The target is the chaperone protein ClpB from Bacillota, which helps cells recover proteins from aggregates. The sequence used here may be a single domain of it.

Target sequence: MFYKPLNKEAITTIVDLLMKELNSRLKENKLKCTLTPRAKAFIAEEGFDPVYGARPLKRYLQKTVETLIAKIIIKDDPKPDTEFIVDEKNGELFVKGH

The site is a mostly helical surface, where a nonpolar patch of the target's Leu22, Leu26, Ile69, Ala70, Ile73 and Ile74 lies among polar residues such as Arg25, Gln62, Glu66 and Asp77. The binder is a helical minibinder of 74 residues.

Starting binder: SPESSEEERRELRELIEEIIAEFLREAEEEGGFDPERVDRIVENMRKGFGFMSVPIVREVSGEIIDEVVEELAQ

Backbone model:
Amino acid sequence: MFYKPLNKEAITTIVDLLMKELNSRLKENKLKCTLTPRAKAFIAEEGFDPVYGARPLKRYLQKTVETLIAKIIIKDDPKPDTEFIVDEKNGELFVKGH
Amino acid sequence: SPESSEEERRELRELIEEIIAEFLREAEEEGGFDPERVDRIVENMRKGFGFMSVPIVREVSGEIIDEVVEELAQ
Repeated sequence: MFYKPLNKEAITTIVDLLMKELNSRLKENKLKCTLTPRAKAFIAEEGFDPVYGARPLKRYLQKTVETLIAKIIIKDDPKPDTEFIVDEKNGELFVKGH
Repeated sequence: SPESSEEERRELRELIEEIIAEFLREAEEEGGFDPERVDRIVENMRKGFGFMSVPIVREVSGEIIDEVVEELAQ
């Protein structure tokens, strides 16, 4: 039985595409979001469903990353050009410095 | 298929309600709801939810925010 790293690369490419779309929406308020490599790997692993593919991954990113950012926008009203760096620790996503 | 639009709308409404409730509790703890503070919170809620990826999110959050504003305005 041969494991193909390509499936993992495809999942992380999908995450990159989803983040690009999220950033296009954040740009309307002059904001930006970047995932650390650790957060990206975690999202790819936790959000992908081999039966349902990328749709659960998009929903996962909405529930986690977009929610984290929305909470910060609501609470802090961040200045233009603020960059949100999303990281992972102990199974939990968070924005660094928050 | 987990693609039911009604299920997705319900889940998003619950998520949005939880977020709004959390911030209202925090605002109450920090000094309550004077009109200027309510206006800032509402403006920031519209901004925070407005960037999220689904038109349904904008619709549902707008409905909830409008309800909250009405309740706070008496």

All structures and binding effects described here are predicted by computation, not measured in a laboratory. Each mutant carries substitutions in the binder and is compared with its template, the best design so far.

## Mutant 1

Q: Does Glu3Ile/Gly48Pro damage the interface with the target?

A: Yes, binding likely suffers. The binder's Glu3 makes no lasting contact, while Gly48, in helix 2, grazes the target's Ala70, Ile73 and Ile74. The mutant cannot be placed reliably on the target. Proline may distort the helix beside the nonpolar patch, although its effect is not isolated. The template stays.

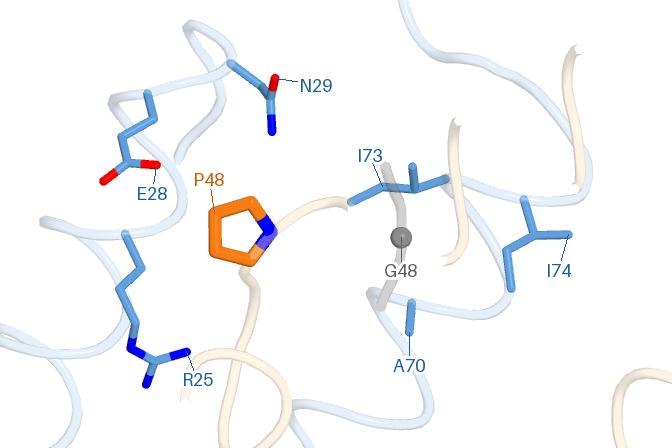
Gly48Pro overlaid on the template's pose near the target's Ala70, Ile73 and Ile74, with the old residue gray, the new one orange and target residues blue. The close-ups each come from a single predicted structure, whose polar contacts are dashed; a bond that most other predictions lack is treated as absent in the text.

## Mutant 2

Q: For Glu11Gln/Lys47Tyr, in which direction does binding change, if at all?

A: Downward: predicted binding deteriorates. In the template, Glu11 in helix 1 forms salt bridges with the target's Arg59 and Lys63. The binder's Lys47, in helix 2, rests against the target's Asn29 and Ile73 and pairs with Asp77. The mutant's pose is uncertain, but removing charges that complement the target is a plausible cause. Neither substitution is kept.

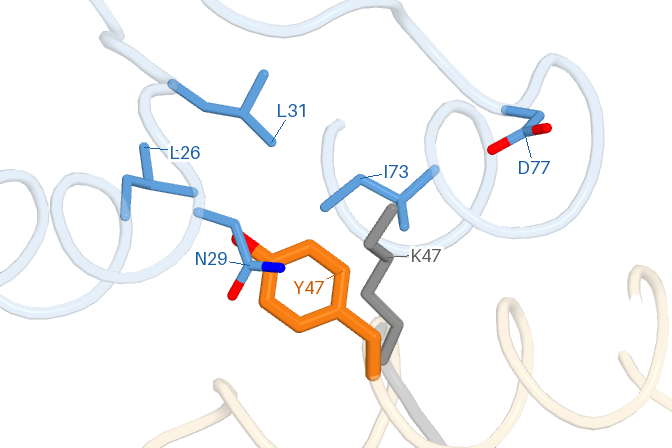
Lys47Tyr beside the target's Asn29, Ile73 and Asp77.

## Mutant 3

Q: Is it true that Glu11Asp leaves binding unaffected?

A: Yes, predicted binding is essentially unaffected. The shorter aspartate keeps the salt bridge to the target's Lys63 and loses the one to Arg59, suggesting that the latter is dispensable. The template retains Glu11.

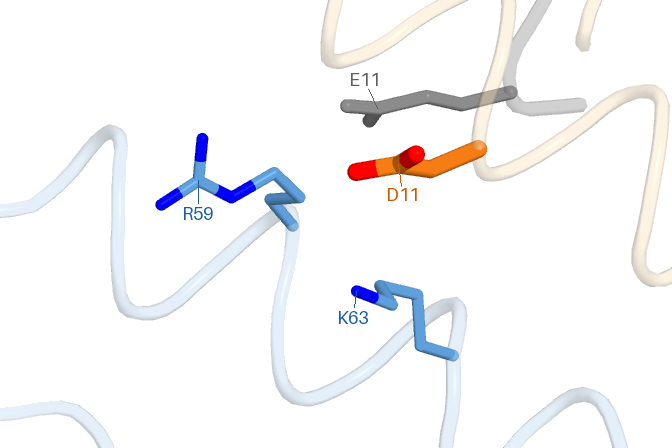
Glu11Asp with the target's Arg59 and Lys63.

## Mutant 4

Q: Would Glu3Asp/Glu8Asp help or hurt the interaction?

A: Neither, really, according to the prediction. Binder position 3 stays out of contact. Further along helix 1, Asp8 lies against the target's Arg59, as Glu8 does, and adds a salt bridge to it. Meanwhile, the binder's Ser53 meets the target's Arg25 but loses its hydrogen bond to Gln62 and its backbone bond to Glu66. Gains and losses may cancel, and the template stays.

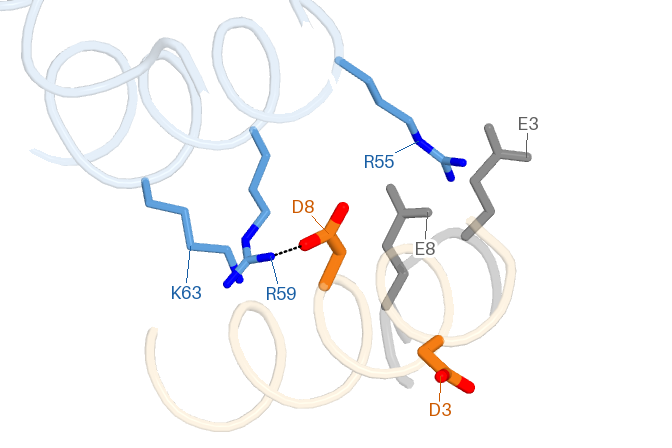
Glu3Asp/Glu8Asp with the target's Arg55, Arg59 and Lys63.

## Mutant 5

Q: Is Glu3Ala/Glu22Asp a stronger binder than the template?

A: No, it is predicted to be equivalent. Binder position 3 again has no stable partner, and shortening Glu22 in helix 1 removes only a glancing contact with the target's Lys71. The binder's Phe23 also leaves that lysine, while its Glu26 gains a salt bridge to the target's Lys75. Neither substitution is carried forward.

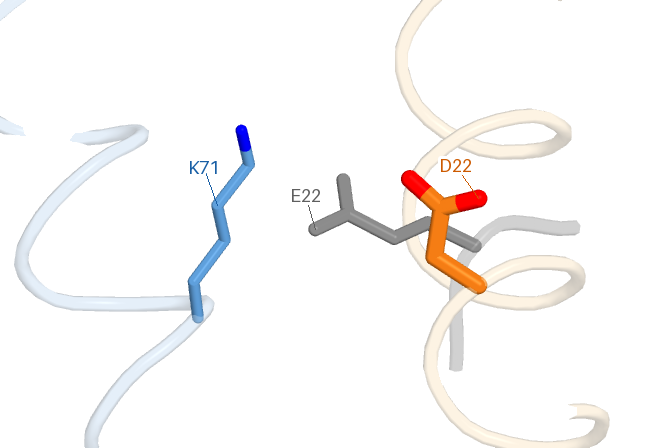
Glu22Asp near the target's Lys71.

## Mutant 6

Q: True or false: relative to the template, Asn44Ser favors binding.

A: False; binding is expected to be unaffected. Asn44, in binder helix 2, touches the target's Ile74 and Asp77, whereas the smaller serine reaches only Ile74. The binder also loses the contacts of Phe23 with target Lys71 and Met45 with target Ile74, along with Ser53's backbone bond to target Glu66. A new salt bridge from binder Glu26 to target Lys75 may compensate. Asn44 stays.

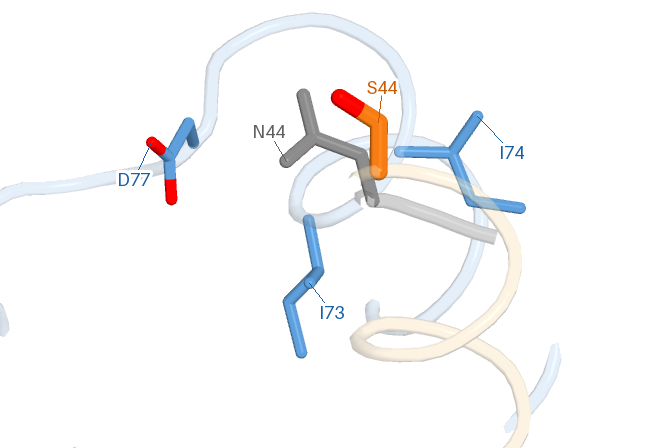
Asn44Ser beside the target's Ile73, Ile74 and Asp77.

## Mutant 7

Q: Does Pro2Ala/Glu8His damage the interface?

A: No, binding likely holds. Neither residue at binder position 2 engages the target. His8 preserves Glu8's contact with the target's Arg59 and adds a hydrogen bond to Gln62, while the binder's Glu11 loses its bridge to that arginine. Position 8 apparently does not need a negative charge. The template is unchanged.

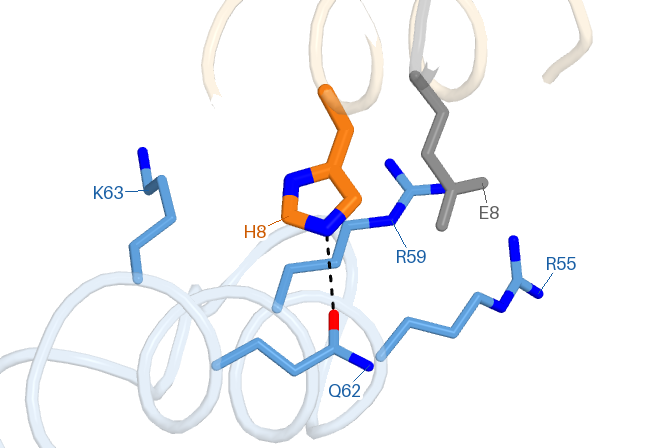
Glu8His among the target's Arg55, Arg59, Gln62 and Lys63.

## Mutant 8

Q: Which way, if any, does binding move with Asn44Tyr/Met52Lys?

A: Downward: modelled binding weakens. In the template, Asn44 meets the target's Ile74 and Asp77, and Met52, in the loop after helix 2, leans on the target's Glu66. Lysine might seem a natural partner for that glutamate, but no dependable pose emerges. Tyrosine may be too bulky, or lysine may sit poorly beside the nonpolar patch. Both are set aside.

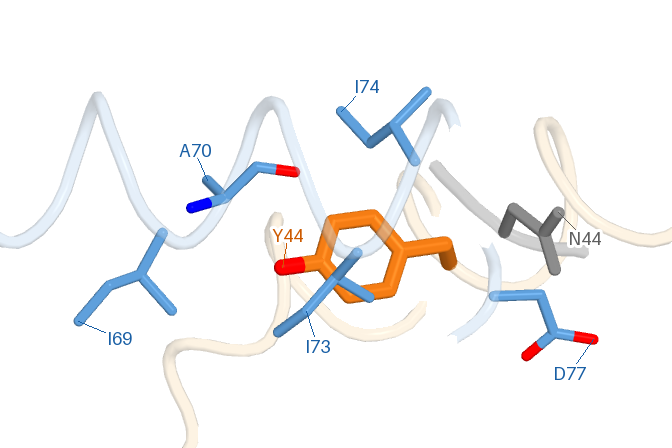
Asn44Tyr overlaid on the template's pose near the target's Ile73, Ile74 and Asp77.

## Mutant 9

Q: Is it true that Phe51Ile/Ile56Leu leaves binding unaffected?

A: No, binding is predicted to rise. Phe51, at the end of binder helix 2, nestles against the target's Leu22, Leu26, Glu66, Ile69, Ala70 and Ile73. Isoleucine gives up Leu22 and Ala70 but keeps the rest, including a backbone hydrogen bond to target Arg25, and the binder's Met52 now reaches target Ala70. Binder position 56, in helix 3, has no persistent contact before or after.

A smaller nonpolar residue at 51 may let the neighboring loop settle better, though Leu56 could contribute from within the binder. This mutant becomes the template.

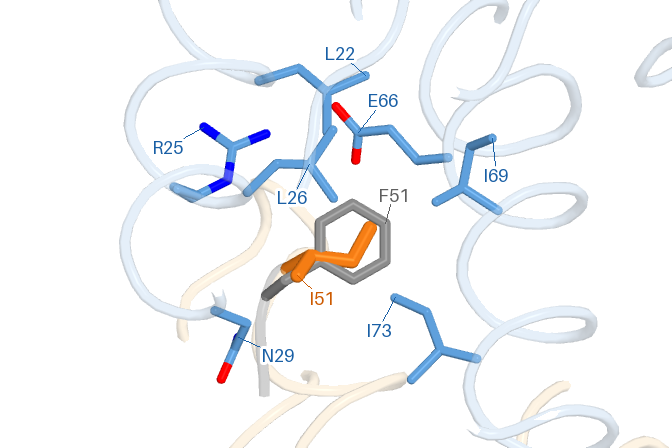
Phe51Ile among the target's Leu22, Arg25, Leu26, Glu66, Ile69 and Ile73.

## Mutant 10

Q: Would Phe23Ile/Ile51Glu help or hurt the interaction?

A: Hurt, and the predicted loss is large. The template's Phe23, in helix 1, lies against the target's Lys71, Ile74 and Lys75, and its Ile51 occupies the nonpolar patch. The mutant has no reliable placement. Burying a glutamate there, near the target's Glu66, is probably costly, and losing the ring at 23 may add to the harm. Neither is kept.

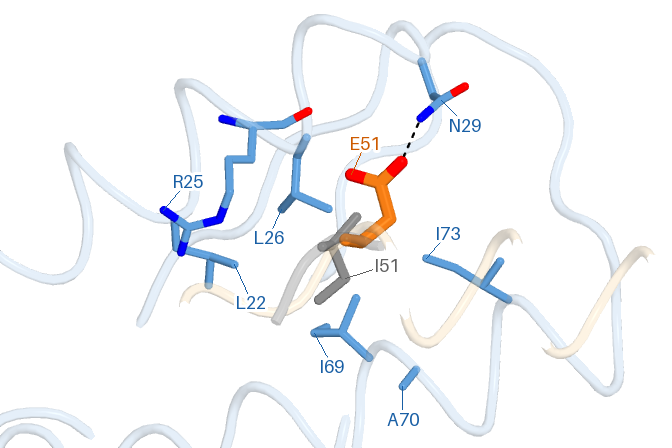
Ile51Glu facing the target's Leu22, Leu26, Ile69 and Ile73.

## Mutant 11

Q: Is Ile19Val/Gly48Ala a stronger binder than the template?

A: No, it is predicted to be weaker. Val19, in binder helix 1, preserves isoleucine's contact with the target's Lys71. Ala48 presses on the target's Ala70, Ile73 and Ile74, which glycine only grazes, but the binder's Ile51 loses touch with target Glu66 and Ile69. The added methyl may hold helix 2 away from the patch, although Val19 could share the blame. The template stays.

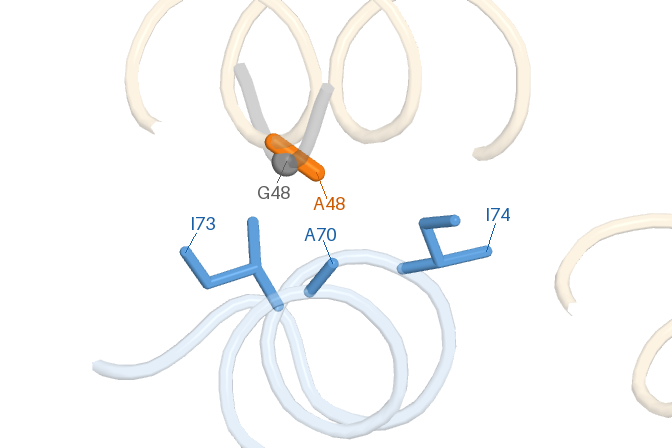
Gly48Ala against the target's Ala70, Ile73 and Ile74.

## Mutant 12

Q: True or false: relative to the template, Ser53Pro favors binding.

A: False; it is predicted to disfavor binding strongly. Ser53, in the binder's loop, hydrogen-bonds to the target's Gln62 and Glu66, and also makes a backbone bond to Glu66. Proline has neither a hydroxyl nor a backbone NH, and it restricts the loop's shape. This probably explains why the mutant finds no convincing pose. Ser53 stays.

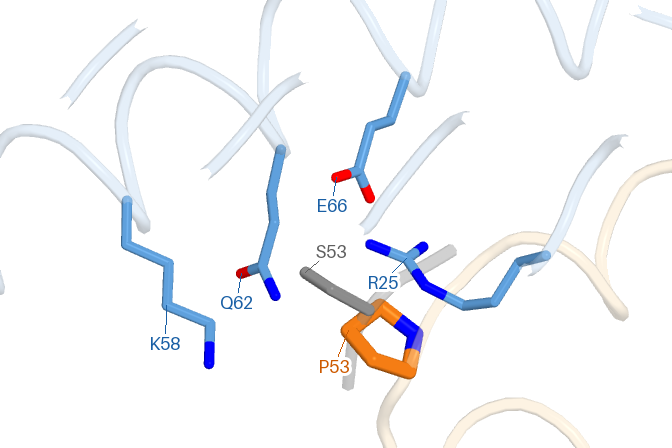
Ser53Pro near the target's Arg25, Gln62 and Glu66.

## Mutant 13

Q: Does Phe49Trp/Met52Tyr damage the interface?

A: Yes, binding likely suffers badly. The template's Phe49, in helix 2, contacts the target's Ile74, while its Met52 lies over target Glu66 and Ala70. The mutant cannot be positioned with confidence. Both replacements are larger and may crowd a close fit, but their effects cannot be separated. Neither is carried forward.

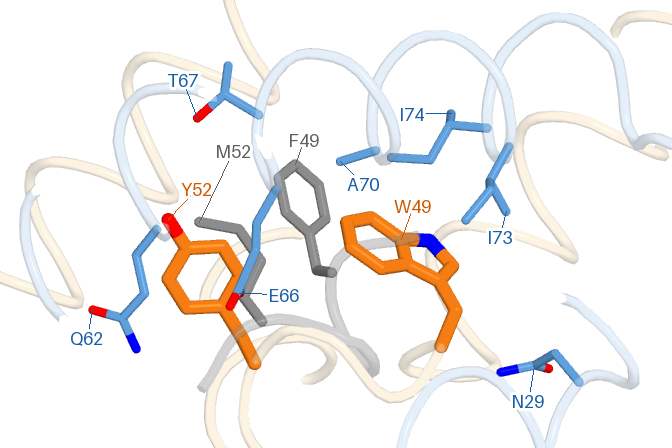
Phe49Trp/Met52Tyr with the target's Glu66, Ala70 and Ile74.

## Mutant 14

Q: For Ser5Glu, what is the direction of any change in binding?

A: No directional change is predicted. Position 5 lies near the start of binder helix 1, where neither serine nor glutamate holds a contact with the target, so the added charge appears to have no partner across the interface. The template stays.

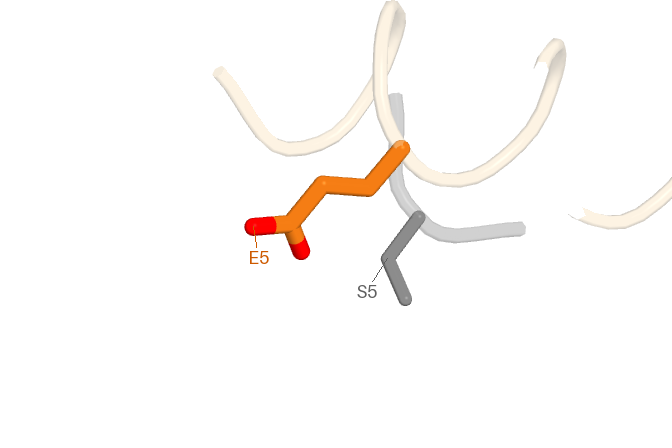
Ser5Glu, with no target residue close enough to be drawn.

## Mutant 15

Q: Is it true that Ile51Lys/Ser53Asn leaves binding unaffected?

A: No, binding is expected to drop. Lys51 abandons the target's Leu26, Glu66 and Ile69, keeps Ile73, moves its backbone bond from Arg25 to Asn29 and pairs with Asp77. Asn53 trades serine's bonds to the target's Gln62 and Glu66 for bonds to Glu28 and the Arg25 backbone. The binder's Asn44 also loses its contacts. The binder seems to shift, with the new polar pairings failing to repay the lost grip. Both substitutions are dropped.

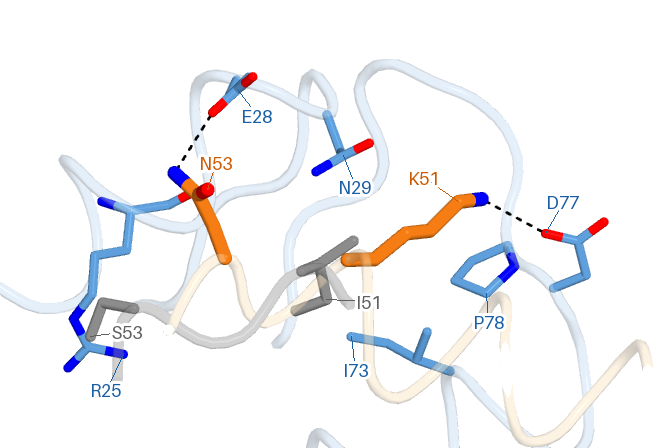
Ile51Lys/Ser53Asn near the target's Arg25, Glu28, Asn29 and Asp77, with the template overlaid on the new pose.

## Mutant 16

Q: Would Val54Gln help or hurt the interaction?

A: Help, according to the prediction. Val54, in the binder's loop, only brushes the target's Gln62, and glutamine lightly touches both Gln62 and Arg59. A longer, polar side chain may suit this polar edge, though such faint contacts do not fully explain the gain. This mutant becomes the template.

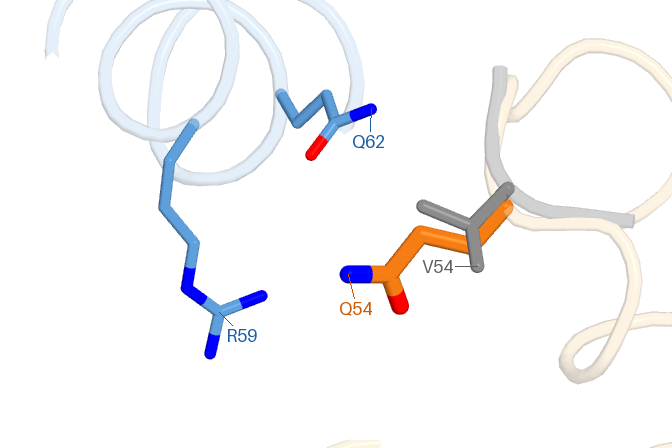
Val54Gln beside the target's Arg59 and Gln62.

## Mutant 17

Q: Is Ile19Val/Met52Leu a stronger binder than the template?

A: No, it is predicted to be far weaker. Val19 still meets the target's Lys71. Leu52 keeps methionine's contact with the target's Ala70 and adds Glu66 and a backbone bond to Arg25. The binder's Glu11 loses its bridge to target Arg59, but mutants 3 and 7 tolerate that, so the contacts leave the large drop unexplained. The template stays.

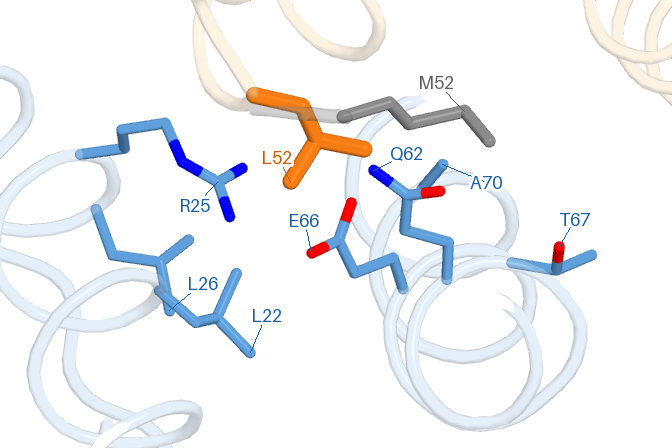
Met52Leu with the target's Arg25, Glu66 and Ala70.

## Mutant 18

Q: True or false: relative to the template, Phe49Tyr/Gln54Arg favors binding.

A: False; it is expected to disfavor binding. Tyr49 retains the contact with target Ile74, and Arg54 meets target Gln62 more firmly than glutamine does. However, the binder's Met52 slips from target Ala70 to Glu66, and its Glu11 loses target Arg59. A positive charge near that arginine, or a hydroxyl beside the nonpolar patch, could be responsible. Neither is kept.

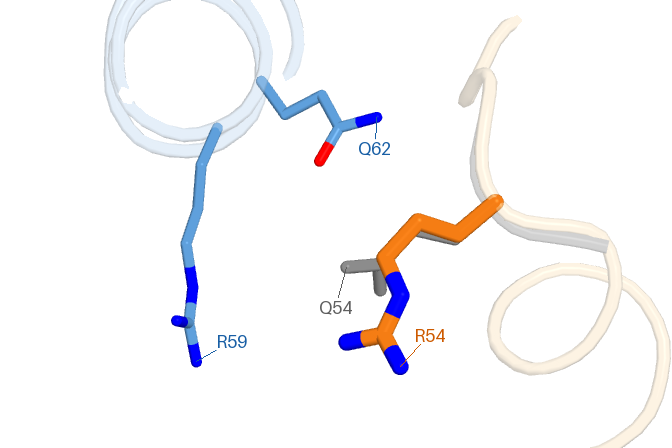
Gln54Arg beside the target's Arg59 and Gln62.

## Mutant 19

Q: Does Ser5Glu/Arg13Pro damage the interface?

A: No, it likely benefits binding. Neither position in binder helix 1 has a lasting target contact before or after, although the binder's Met52 regains the target's Glu66. Ser5Glu alone is neutral on an earlier template, hinting that proline, or the combination, may reshape helix 1. The contacts do not establish a cause. Both substitutions are kept.

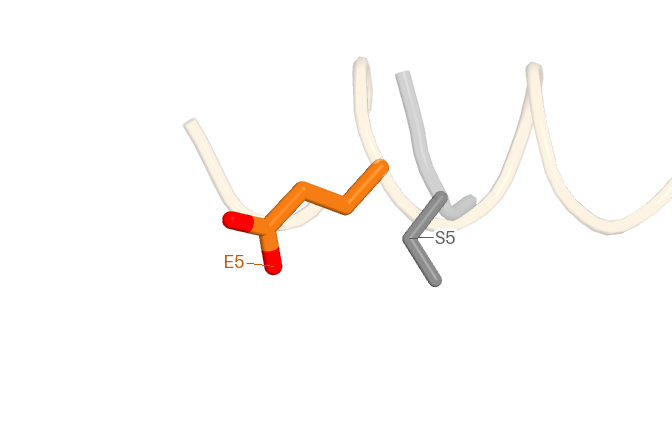
Ser5Glu, with the template overlaid on the new pose and no target residue near enough to be drawn.

## The resulting design

Mutant 19 is the best design overall. It carries Ser5Glu/Arg13Pro/Phe51Ile/Val54Gln/Ile56Leu and is predicted to bind far better than the starting binder, with a confidently modelled interface.

Final binder: SPESEEEERRELPELIEEIIAEFLREAEEEGGFDPERVDRIVENMRKGFGIMSQPLVREVSGEIIDEVVEELAQ

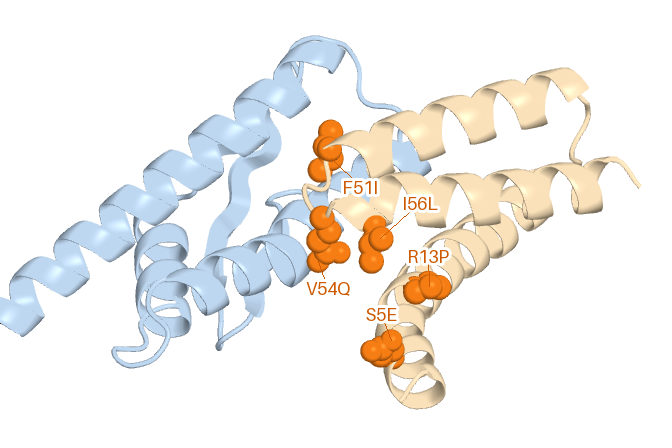
The whole final complex, with the target pale blue, the binder pale orange and side chains that differ from the start as orange spheres.

## What this target wants

The predictions favor an interface centered on binder helix 2 and the loop after it. Position 51 suits a nonpolar side chain, with isoleucine covering the target's Leu26, Ile69, Ala70 and Ile73. Around it, the favored designs keep tiny Gly48, aromatic Phe49 against target Ile74, and flexible Met52 over target Glu66 and Ala70. The binder's Ser53 supplies hydrogen bonds to target Gln62 and Glu66, and neutral, polar glutamine is preferred to valine at 54.

At the rim, the binder's Lys47 and Glu26 complement the target's Asp77 and Lys75. Its nonpolar Ile19 rests on target Lys71, and its Phe23 on target Ile74 and Lys75. The start of helix 1 tolerates varied side chains.

The predictions argue most directly against proline at binder position 53. With less certainty, because the substitutions come in pairs, they also disfavor charge at 51, anything larger than glycine at 48, bigger rings at 49, replacing Met52, shortening Ile19, and removing the charges at 11 and 47. Extra contacts alone do not ensure better predicted binding, especially when they draw position 51 away from the nonpolar patch.